Interviewer: A loop leucine on the target, a bacterial metallopeptidase domain-containing protein, is ringed by hydrophobic side chains from the starting nanobody.

The target sequence is: MAPPVDPPAFVNIGGKRIPVVVVDAMPGRLAEYDPEKRKIKILRELLQDKQVFRDTLVHEVIHCALDLAGISFNTSGVLSEKIEEQVVTAVETLAAPAIIRVWRI

The starting binder is: EVQLVESGGGLVQPGGSLRLSCAASDYTFSDQYMGWYRQAPGKGREFVAAIDIDGRRIYADSVKGRFTISRDNSKNTVYLQMNSLRAEDTAVYYCAALTGPSFEASYWGQGTQVTVSS

In silico complex, binder last:
């Protein structure tokens, strides 16, 4: 039986330490970026699969970056909620793997 | 609009098995996760299992090793195989499409009752 993922206590985003908090319950969602408290919450069950955890954490990191940039739906309304989710999903699924590979050069 | 219809619930003895199905209509491949939740009387709805379009699976600790979530994309259907059932598994089981922000469940089925009783 593989051990669960050991999540980081925080991630650095734009020079800020953003806490990553594992929670035991999150009705109706798997993860959340909280812009008021500037923290990422991850459902404990996500720790059982490294790829699911990584993809989910990346998703919330992008939400955080948009919040810190002042363009998030919750921050300024520059992005609508629907468009923000489409942007985050596109960056997560299309760009993030390429960025990781480039960074390793 | 997305409609989700659960089936396969029923009455079963402890140690028994049931297989739940959730047929989705108008659901597109842009949706990343399908999930199962359950709600026992007087309690909040709790996470059971989720599966993404690529077949990656996660489970609540209380069901891990006993329940298996699976997906048949050709039928646009998600399944929950429940083995070694216990009395505490008694609940209404809901299928959910986790398509909203941060995987928020935007669509829910009406639920199917699972009762584990001797």
């Amino acid at each position: 039986m593989a051990p669960p993922v050991d999540p980081p206590a925080f991630v650095n985003i734009g020079g800020k330490r953003i806490p990553v908090v594992v929670v035991d319950a999150m009705p109706g969602r798997l993860a959340e970026y909280d812009p008021e408290k500037r923290k990422i919450k991850i459902l404990r069950e996500l720790l059982q699969d490294k790829q699911v955890f990584r993809d989910t954490l990346v998703h919330e990191v992008i939400h955080c970056a948009l919040d810190l940039a002042g363009i998030s739906f919750n921050t300024s309304g520059v992005l609508s909620e629907k468009i923000e989710e489409q942007v985050v999903t596109a960056v997560e699924t299309l760009a993030a793997p390429a960025i990781i590979r480039v960074w390793r050069i | 609009e997305v409609q989700l219809v659960e089936s396969g619930g029923g009455l079963v003895q402890p140690g028994g098995s049931l297989r739940l199905s959730c047929a989705a209509s108008d659901y597109t491949f842009s949706d990343q996760y399908m999930g199962w939740y359950r709600q026992a009387p007087g309690k909040g709805r709790e996470f059971v299992a989720a599966i993404d379009i690529d077949g990656r699976r996660i489970y609540a600790d209380s069901v891990k090793g006993r329940f298996t979530i699976s997906r048949d994309n050709s039928k646009n259907t998600v399944y929950l195989q429940m083995n070694s059932l216990r009395a505490e598994d008694t609940a209404v089981y809901y299928c959910a499409a986790l398509t909203g922000p941060s995987f928020e469940a935007s669509y829910w089925g009406q639920g199917t009752q699972v009762t584990v009783s001797s």

How should I read what follows?

Designer: Structures and outcomes alike are computed, so treat each effect on binding as a plausible estimate that has not been measured. That leucine is target L30. Numbering runs sequentially along each chain, with no antibody scheme. Each trial swaps binder residues in the parent sequence, meaning the best design so far.

Interviewer: D52 in CDR2 has no stable contact with the target. Does D52N leave binding better or worse?

Designer: Better, by prediction, so it enters the parent sequence. N52 only grazes target V52, while binder R56 moves its salt bridge from target D55 to D49. Removing a negative charge near those aspartates may help.

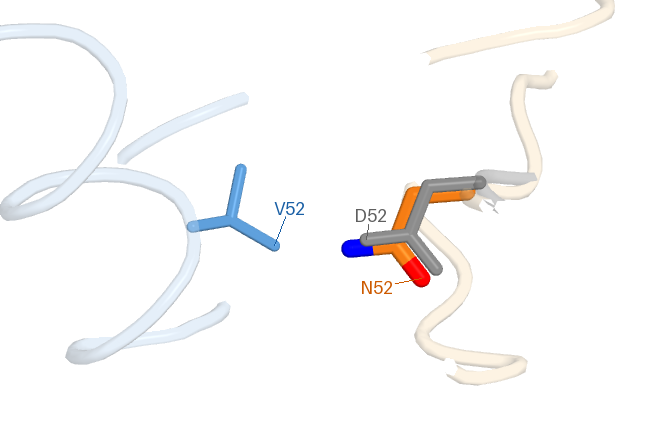
D52N beside target V52, with the old side chain gray, the new one orange and target residues blue. Each close-up shows one of several predicted models, with close polar atoms joined by dashes; the text counts only contacts that most of the models share.

Interviewer: Binder I58 rests on target L46, Q48 and V52, S102 hydrogen-bonds to target E60, and F103 meets target L30, T56 and H59. Does binding rise after I58V, S102D and F103W?

Designer: No, predicted binding stays about flat, and the parent sequence stands. W103 keeps the same partners, and V58 trades target V52 for E45. D102 gains a salt bridge to target R29 but sits near target E60 and E85, so attraction and repulsion may cancel.

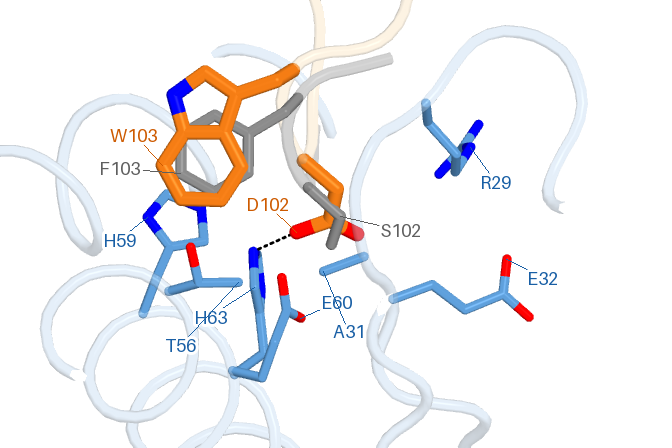
S102D and F103W with target R29, T56, H59 and E60.

Interviewer: In CDR3, L98 touches target L30, P101 touches target E81, and F103 sits as before. Do L98F, P101G and F103W raise binding?

Designer: They do in the prediction, and all are carried forward. F98 stays on target L30, and G101 makes only glancing contacts. W103 adds a backbone hydrogen bond with target L30 and a hydrogen bond to target H59. Glycine may let the loop seat the larger ring, but no swap earns the credit alone.

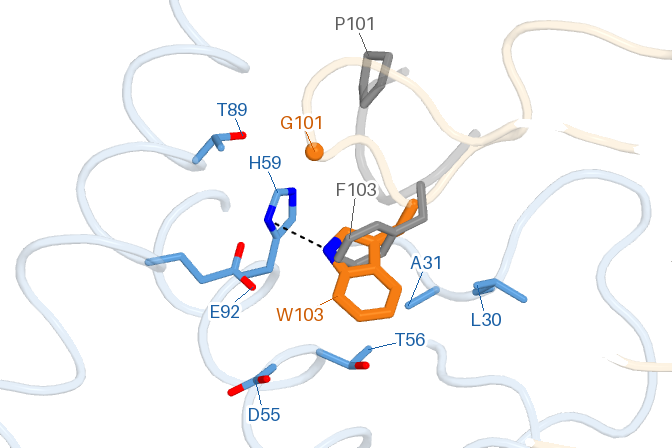
F103W and P101G with target L30, D55, T56, H59 and T89.

Interviewer: Binder Y59, G100 and A105 make backbone hydrogen bonds to target Q48, T89 and G28, respectively. Are Y59H, G100P and A105I expected to enhance or reduce affinity?

Designer: They are expected to enhance it, and they join the parent sequence. Binder H59 and I105 preserve their bonds, while P100 just brushes target T89. I105 also lies against target G28, and W103 gains a hydrogen bond to target T56. Added packing and a stiffer loop could both contribute.

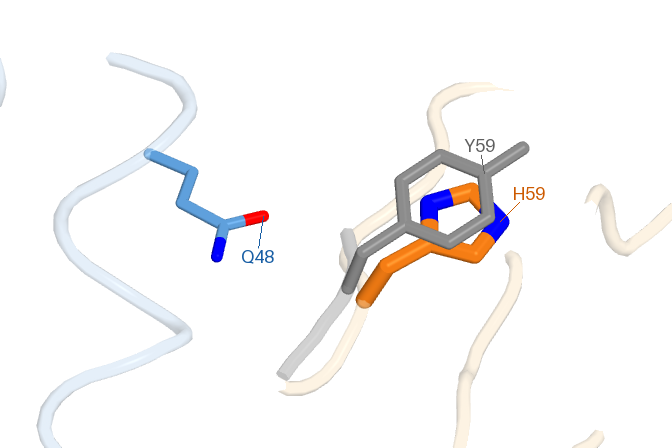
Y59H beside target Q48.

Interviewer: Binder A50 grazes target L30, D54 hydrogen-bonds to target Q51, and E104 forms a salt bridge with target R29. A50R, D54Q and E104D: keep or toss?

Designer: Toss, since predicted binding is far worse. The binder cannot be placed reliably, so there are no new contacts to interpret. Arginine might crowd the leucine, or the shorter aspartate might reach target R29 poorly, but both are guesses.

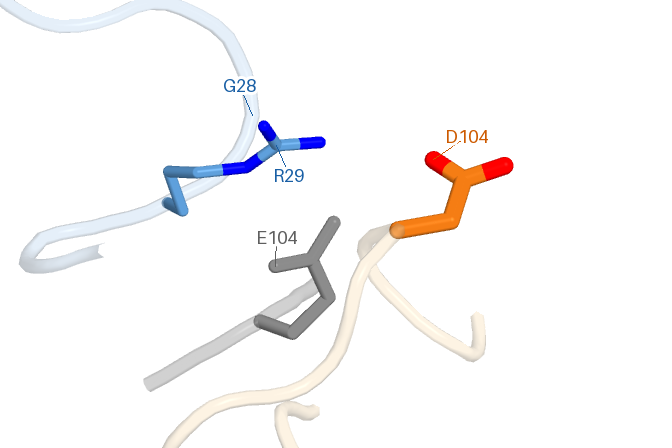
E104D near target G28 and R29, with the variant laid onto the earlier design's pose.

Interviewer: Binder W103 nestles against target L30, L46, V52 and T56, hydrogen-bonding to the threonine. Is the binder improved by W103F?

Designer: It appears not; predicted binding worsens, so tryptophan stays. F103 retains the backbone bond with target L30 and touches target H59, but loses target L46, V52 and the hydrogen bond to T56. This lone swap suggests that the indole's greater reach and its NH donor suit this partly polar pocket.

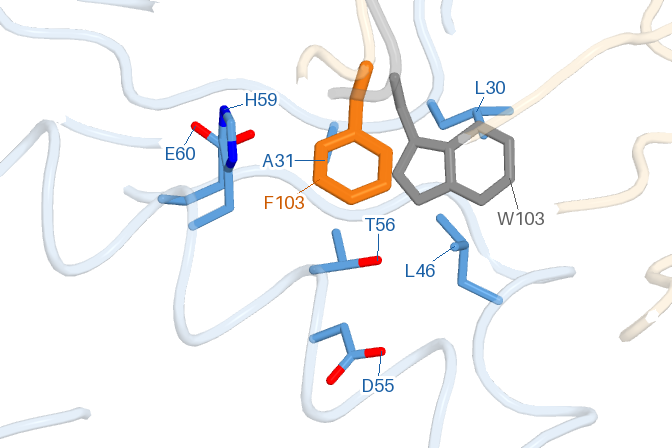
W103F among target L30, L46, T56 and H59.

Interviewer: Binder N52 skims target V52, and I105 lies on target G28. R56 has a salt bridge to target D49, a hydrogen bond to target Q51 and contact with target V52. Is binding better or worse with N52W, R56K and I105V?

Designer: Far worse, as modelled, so they are dropped. W52 reaches target L30 and V52, and V105 holds its contacts. K56 keeps the hydrogen bond but loses the salt bridge and target V52. The bulky tryptophan may disturb CDR2, though its effect cannot be separated from the others.

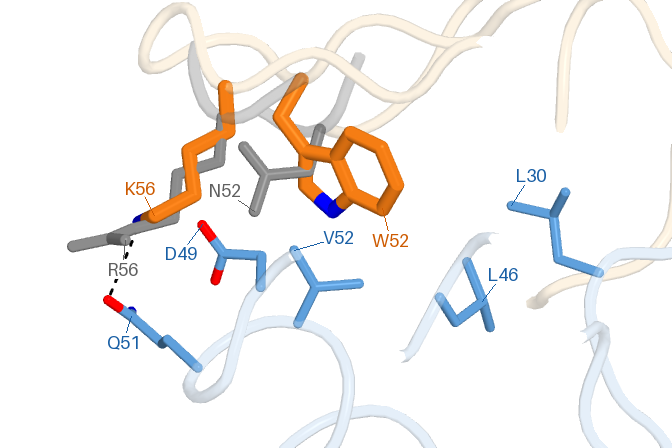
R56K and N52W with target L30, D49, Q51 and V52.

Interviewer: Binder P100 brushes target T89, R56 pairs with target D49, and W103 fills its pocket by target L30. Does binding rise after R56S, P100Y and W103D?

Designer: No, it is predicted to fall steeply, and none is kept. Y100 gains a backbone bond to target T89, but S56 hardly reaches the target. D103 loses target L46 and V52 and lies near target E60. A small acid probably suits neither those hydrophobic walls nor the neighboring charge.

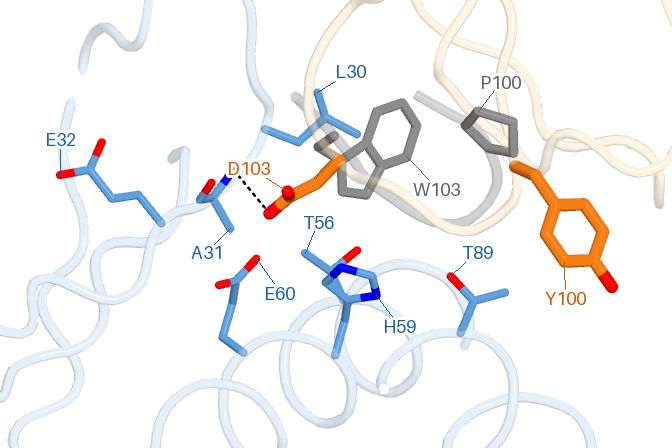
W103D and P100Y with target L30, A31, T56, E60 and T89.

Interviewer: Next to P100 and its light touch on target T89, binder G101 makes a backbone bond to target H59, and S102 leans on that histidine. Do P100N, G101E and S102W raise binding?

Designer: They don't; they lower predicted binding sharply and are discarded. N100 hydrogen-bonds to target T89, but E101 lands near target D55 and E92. W102 takes up target L30, which W103 loses. Charge repulsion and competition between the tryptophans are both plausible causes.

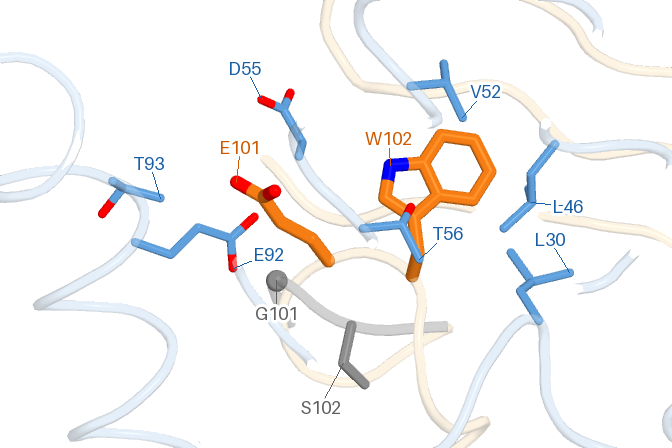
S102W and G101E with target L30, V52, D55 and E92.

Interviewer: Binder R57 grazes target Q48, T99 has no lasting contact, and I105 sits against target G28. Should R57T, T99S and I105V enhance or reduce affinity?

Designer: They are expected to reduce it, so the parent sequence holds. The swapped positions show the same contacts as before, which explains little. Elsewhere some packing is gained, but D54 loses its bond to target Q51 and W103 leaves target L46, so the cost may be indirect.

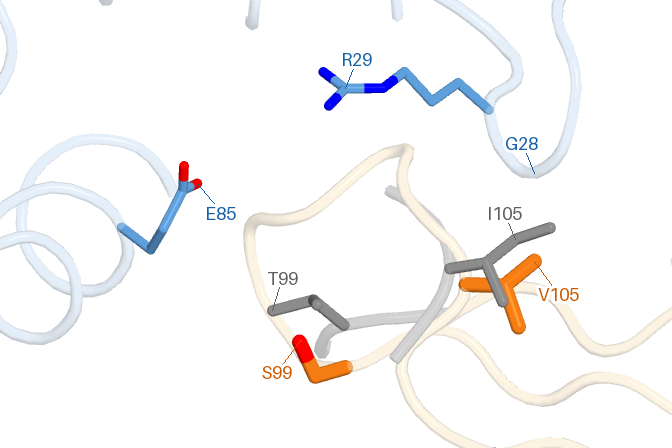
I105V and T99S with target G28, R29 and E85.

Interviewer: Binder S102 rests against target H59. S102G by itself: keep or toss?

Designer: Toss; modelled binding worsens greatly. G102 only skims target H59 and E85, and W103 exchanges target L46 for H59. Glycine removes the side chain and frees the backbone, so serine may be helping to hold its neighbor in place.

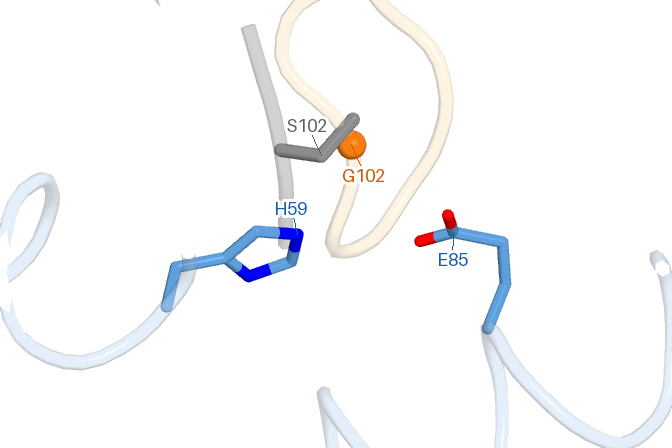
S102G beside target H59 and E85.

Interviewer: Binder G101 bonds through its backbone to target H59. Is the binder improved by G101E alone?

Designer: It appears not; predicted binding is much worse, and glycine remains. E101 loses that bond and makes faint contact with target H59, E85, Q86 and T89. This position probably has little use for a long acidic side chain, given the target's nearby acids, and may need glycine's backbone freedom.

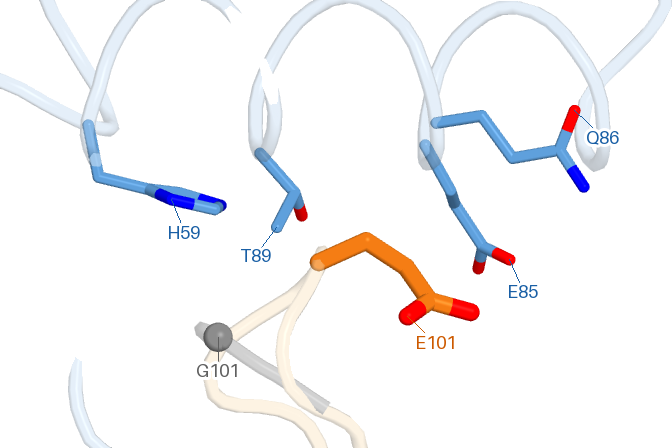
G101E with target H59, E85, Q86 and T89.

Interviewer: Binder F98 touches target L30, while G101 and S102 engage target H59. Do F98M, G101T and S102G leave binding better or worse?

Designer: Far worse in the prediction, so the set is rejected. M98 still meets target L30, T101 lies against target E85, and G102 has no stable partner. W103 loses target L46 and its hydrogen bond to T56. S102G was very costly alone and could account for this, leaving the other swaps hard to judge.

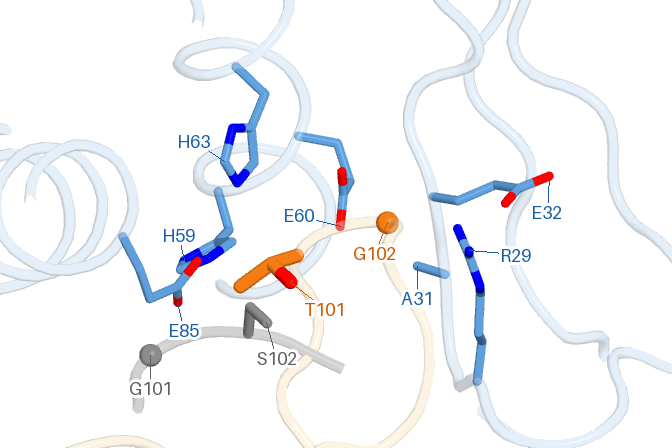
G101T and S102G near target H59, E60 and E85, with the old binder laid onto the new pose.

Interviewer: Binder N52 is still in faint contact with target V52. Does binding rise after the reversal, N52D?

Designer: No, computed binding stays roughly level, and the parent sequence keeps asparagine. D52 sits near the like charge of target D55, and both the D54 bond to target Q51 and the R56 salt bridge to target D49 disappear. The contacts don't explain why this is tolerated. Asparagine's earlier advantage may depend on the surrounding sequence.

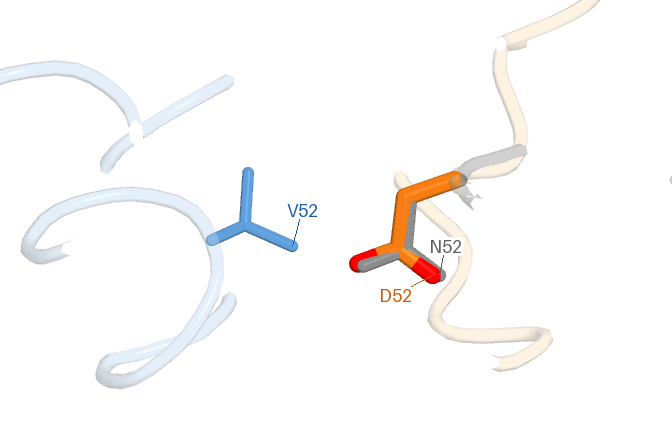
N52D beside target V52.

Interviewer: Binder R56 engages target D49, Q51 and V52, F98 covers target L30, and G101 bonds to target H59. Do R56L, F98A and G101D raise binding?

Designer: They don't; predicted binding drops a long way, and none is adopted. No dependable arrangement of the complex emerges. Losing arginine's polar bonds, shrinking a hydrophobic contact and again placing an acid at binder position 101 could each hurt.

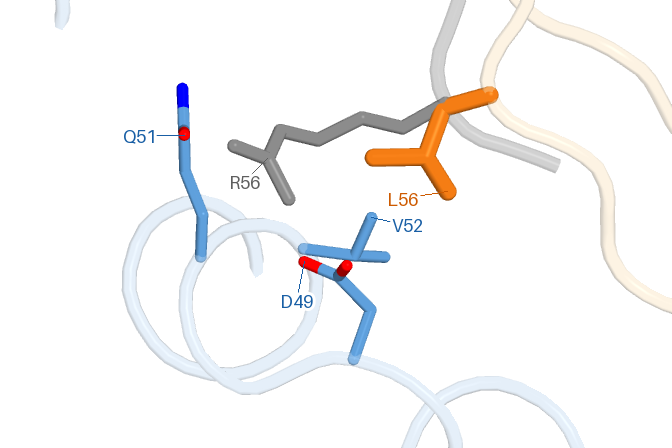
R56L with target D49, Q51 and V52.

Interviewer: Binder Y33 in CDR1 brushes target E92, D54 bonds to target Q51, and S102 touches target H59. Are Y33I, D54P and S102R expected to be enhancing or reducing?

Designer: They are expected to reduce affinity strongly, so the parent sequence is unchanged. I33 and P54 make no lasting contact, R102 rests on target E85, and W103 loses target L46. Proline may distort CDR2, or arginine may be too long for serine's place despite the acids nearby.

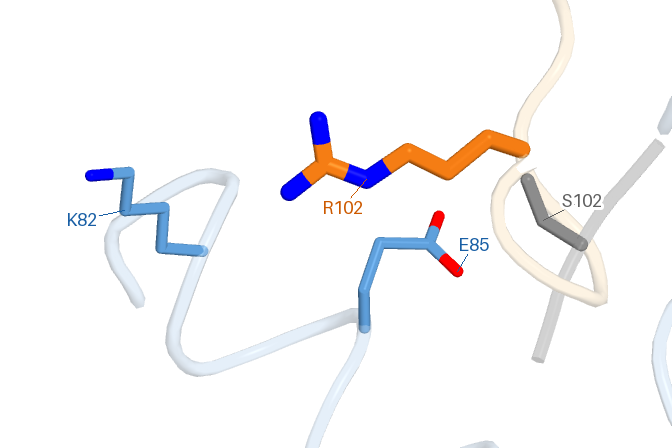
S102R near target K82 and E85, with the old binder laid onto the new pose.

Interviewer: Binder P100 grazes target T89, W103 spans target L30, L46, V52 and T56, and E104 pairs with target R29. P100T, W103Y and E104I: keep or toss?

Designer: Toss, because binding is predicted to worsen. T100 stays peripheral. Y103 hydrogen-bonds to target E92 but, like phenylalanine, misses target L46 and V52. I104 touches target R29 without a salt bridge. Either loss could contribute.

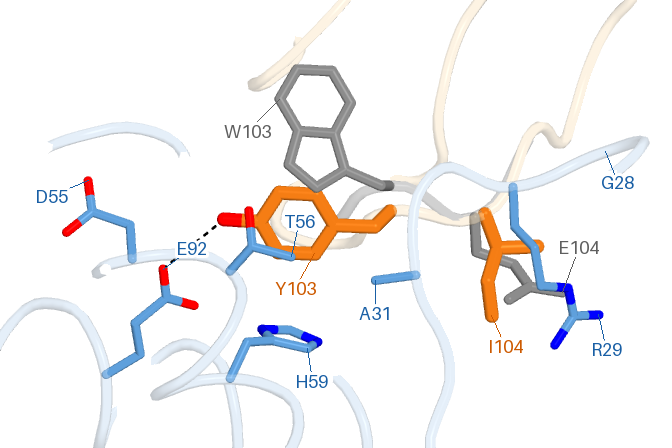
W103Y and E104I with target R29, T56, H59 and E92.

Interviewer: Binder F98 lies against target L30. Is the binder improved by F98M on its own?

Designer: It appears so; predicted binding improves, and the swap is kept. M98 stays on target L30 while the loop rearranges. S102 now makes backbone bonds with target L30 and A31, as W103 gives up its backbone bond to target L30 and G101 its bond to target H59. Flexible methionine may permit this pairing, a benefit that was not apparent alongside G101T and S102G.

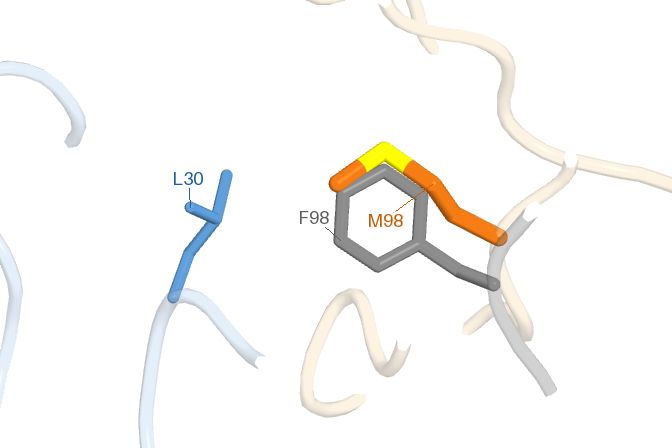
F98M beside target L30.

Interviewer: Which design comes out best overall?

Designer: That one, carrying D52N, Y59H, L98M, G100P, P101G, F103W and A105I. It is predicted to bind far better than the start, with a confidently modelled interface.

Its sequence is: EVQLVESGGGLVQPGGSLRLSCAASDYTFSDQYMGWYRQAPGKGREFVAAINIDGRRIHADSVKGRFTISRDNSKNTVYLQMNSLRAEDTAVYYCAAMTPGSWEISYWGQGTQVTVSS

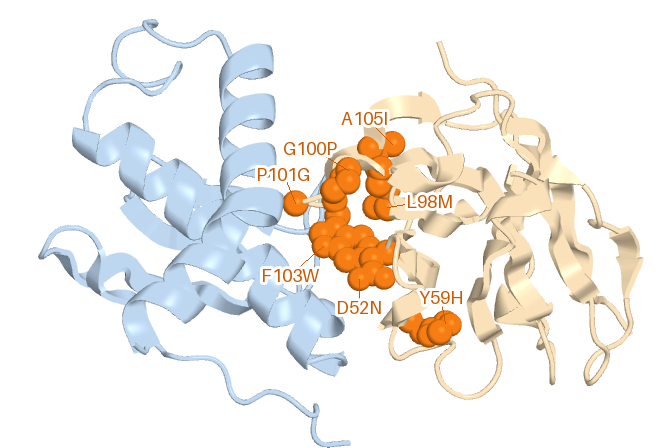
The whole final complex, with the target pale blue, the binder pale orange and side chains that differ from the start as orange spheres.

Interviewer: What does this target want from a binder?

Designer: The predictions favor hydrophobic cover for target L30 from binder F47, M98 and W103. Methionine beats phenylalanine at 98, and tryptophan beats it at 103, reaching target L46 and V52 while hydrogen-bonding to T56. They also favor glycine at 101 and serine at 102, with CDR3 following the target's loop: S102 and I105 supply backbone bonds, and E104 pairs with target R29.

In CDR2, the favored design has R56 against target D49, D54 against target Q51, and I58 and H59 against target Q48, though the first two pairings can loosen with little predicted cost. The clearest things to avoid are glutamate at binder position 101, glycine at 102 and a smaller ring at 103. Combined swaps also argue, less firmly, against bulk at 50, 52 or 102 and against replacing R56 or E104.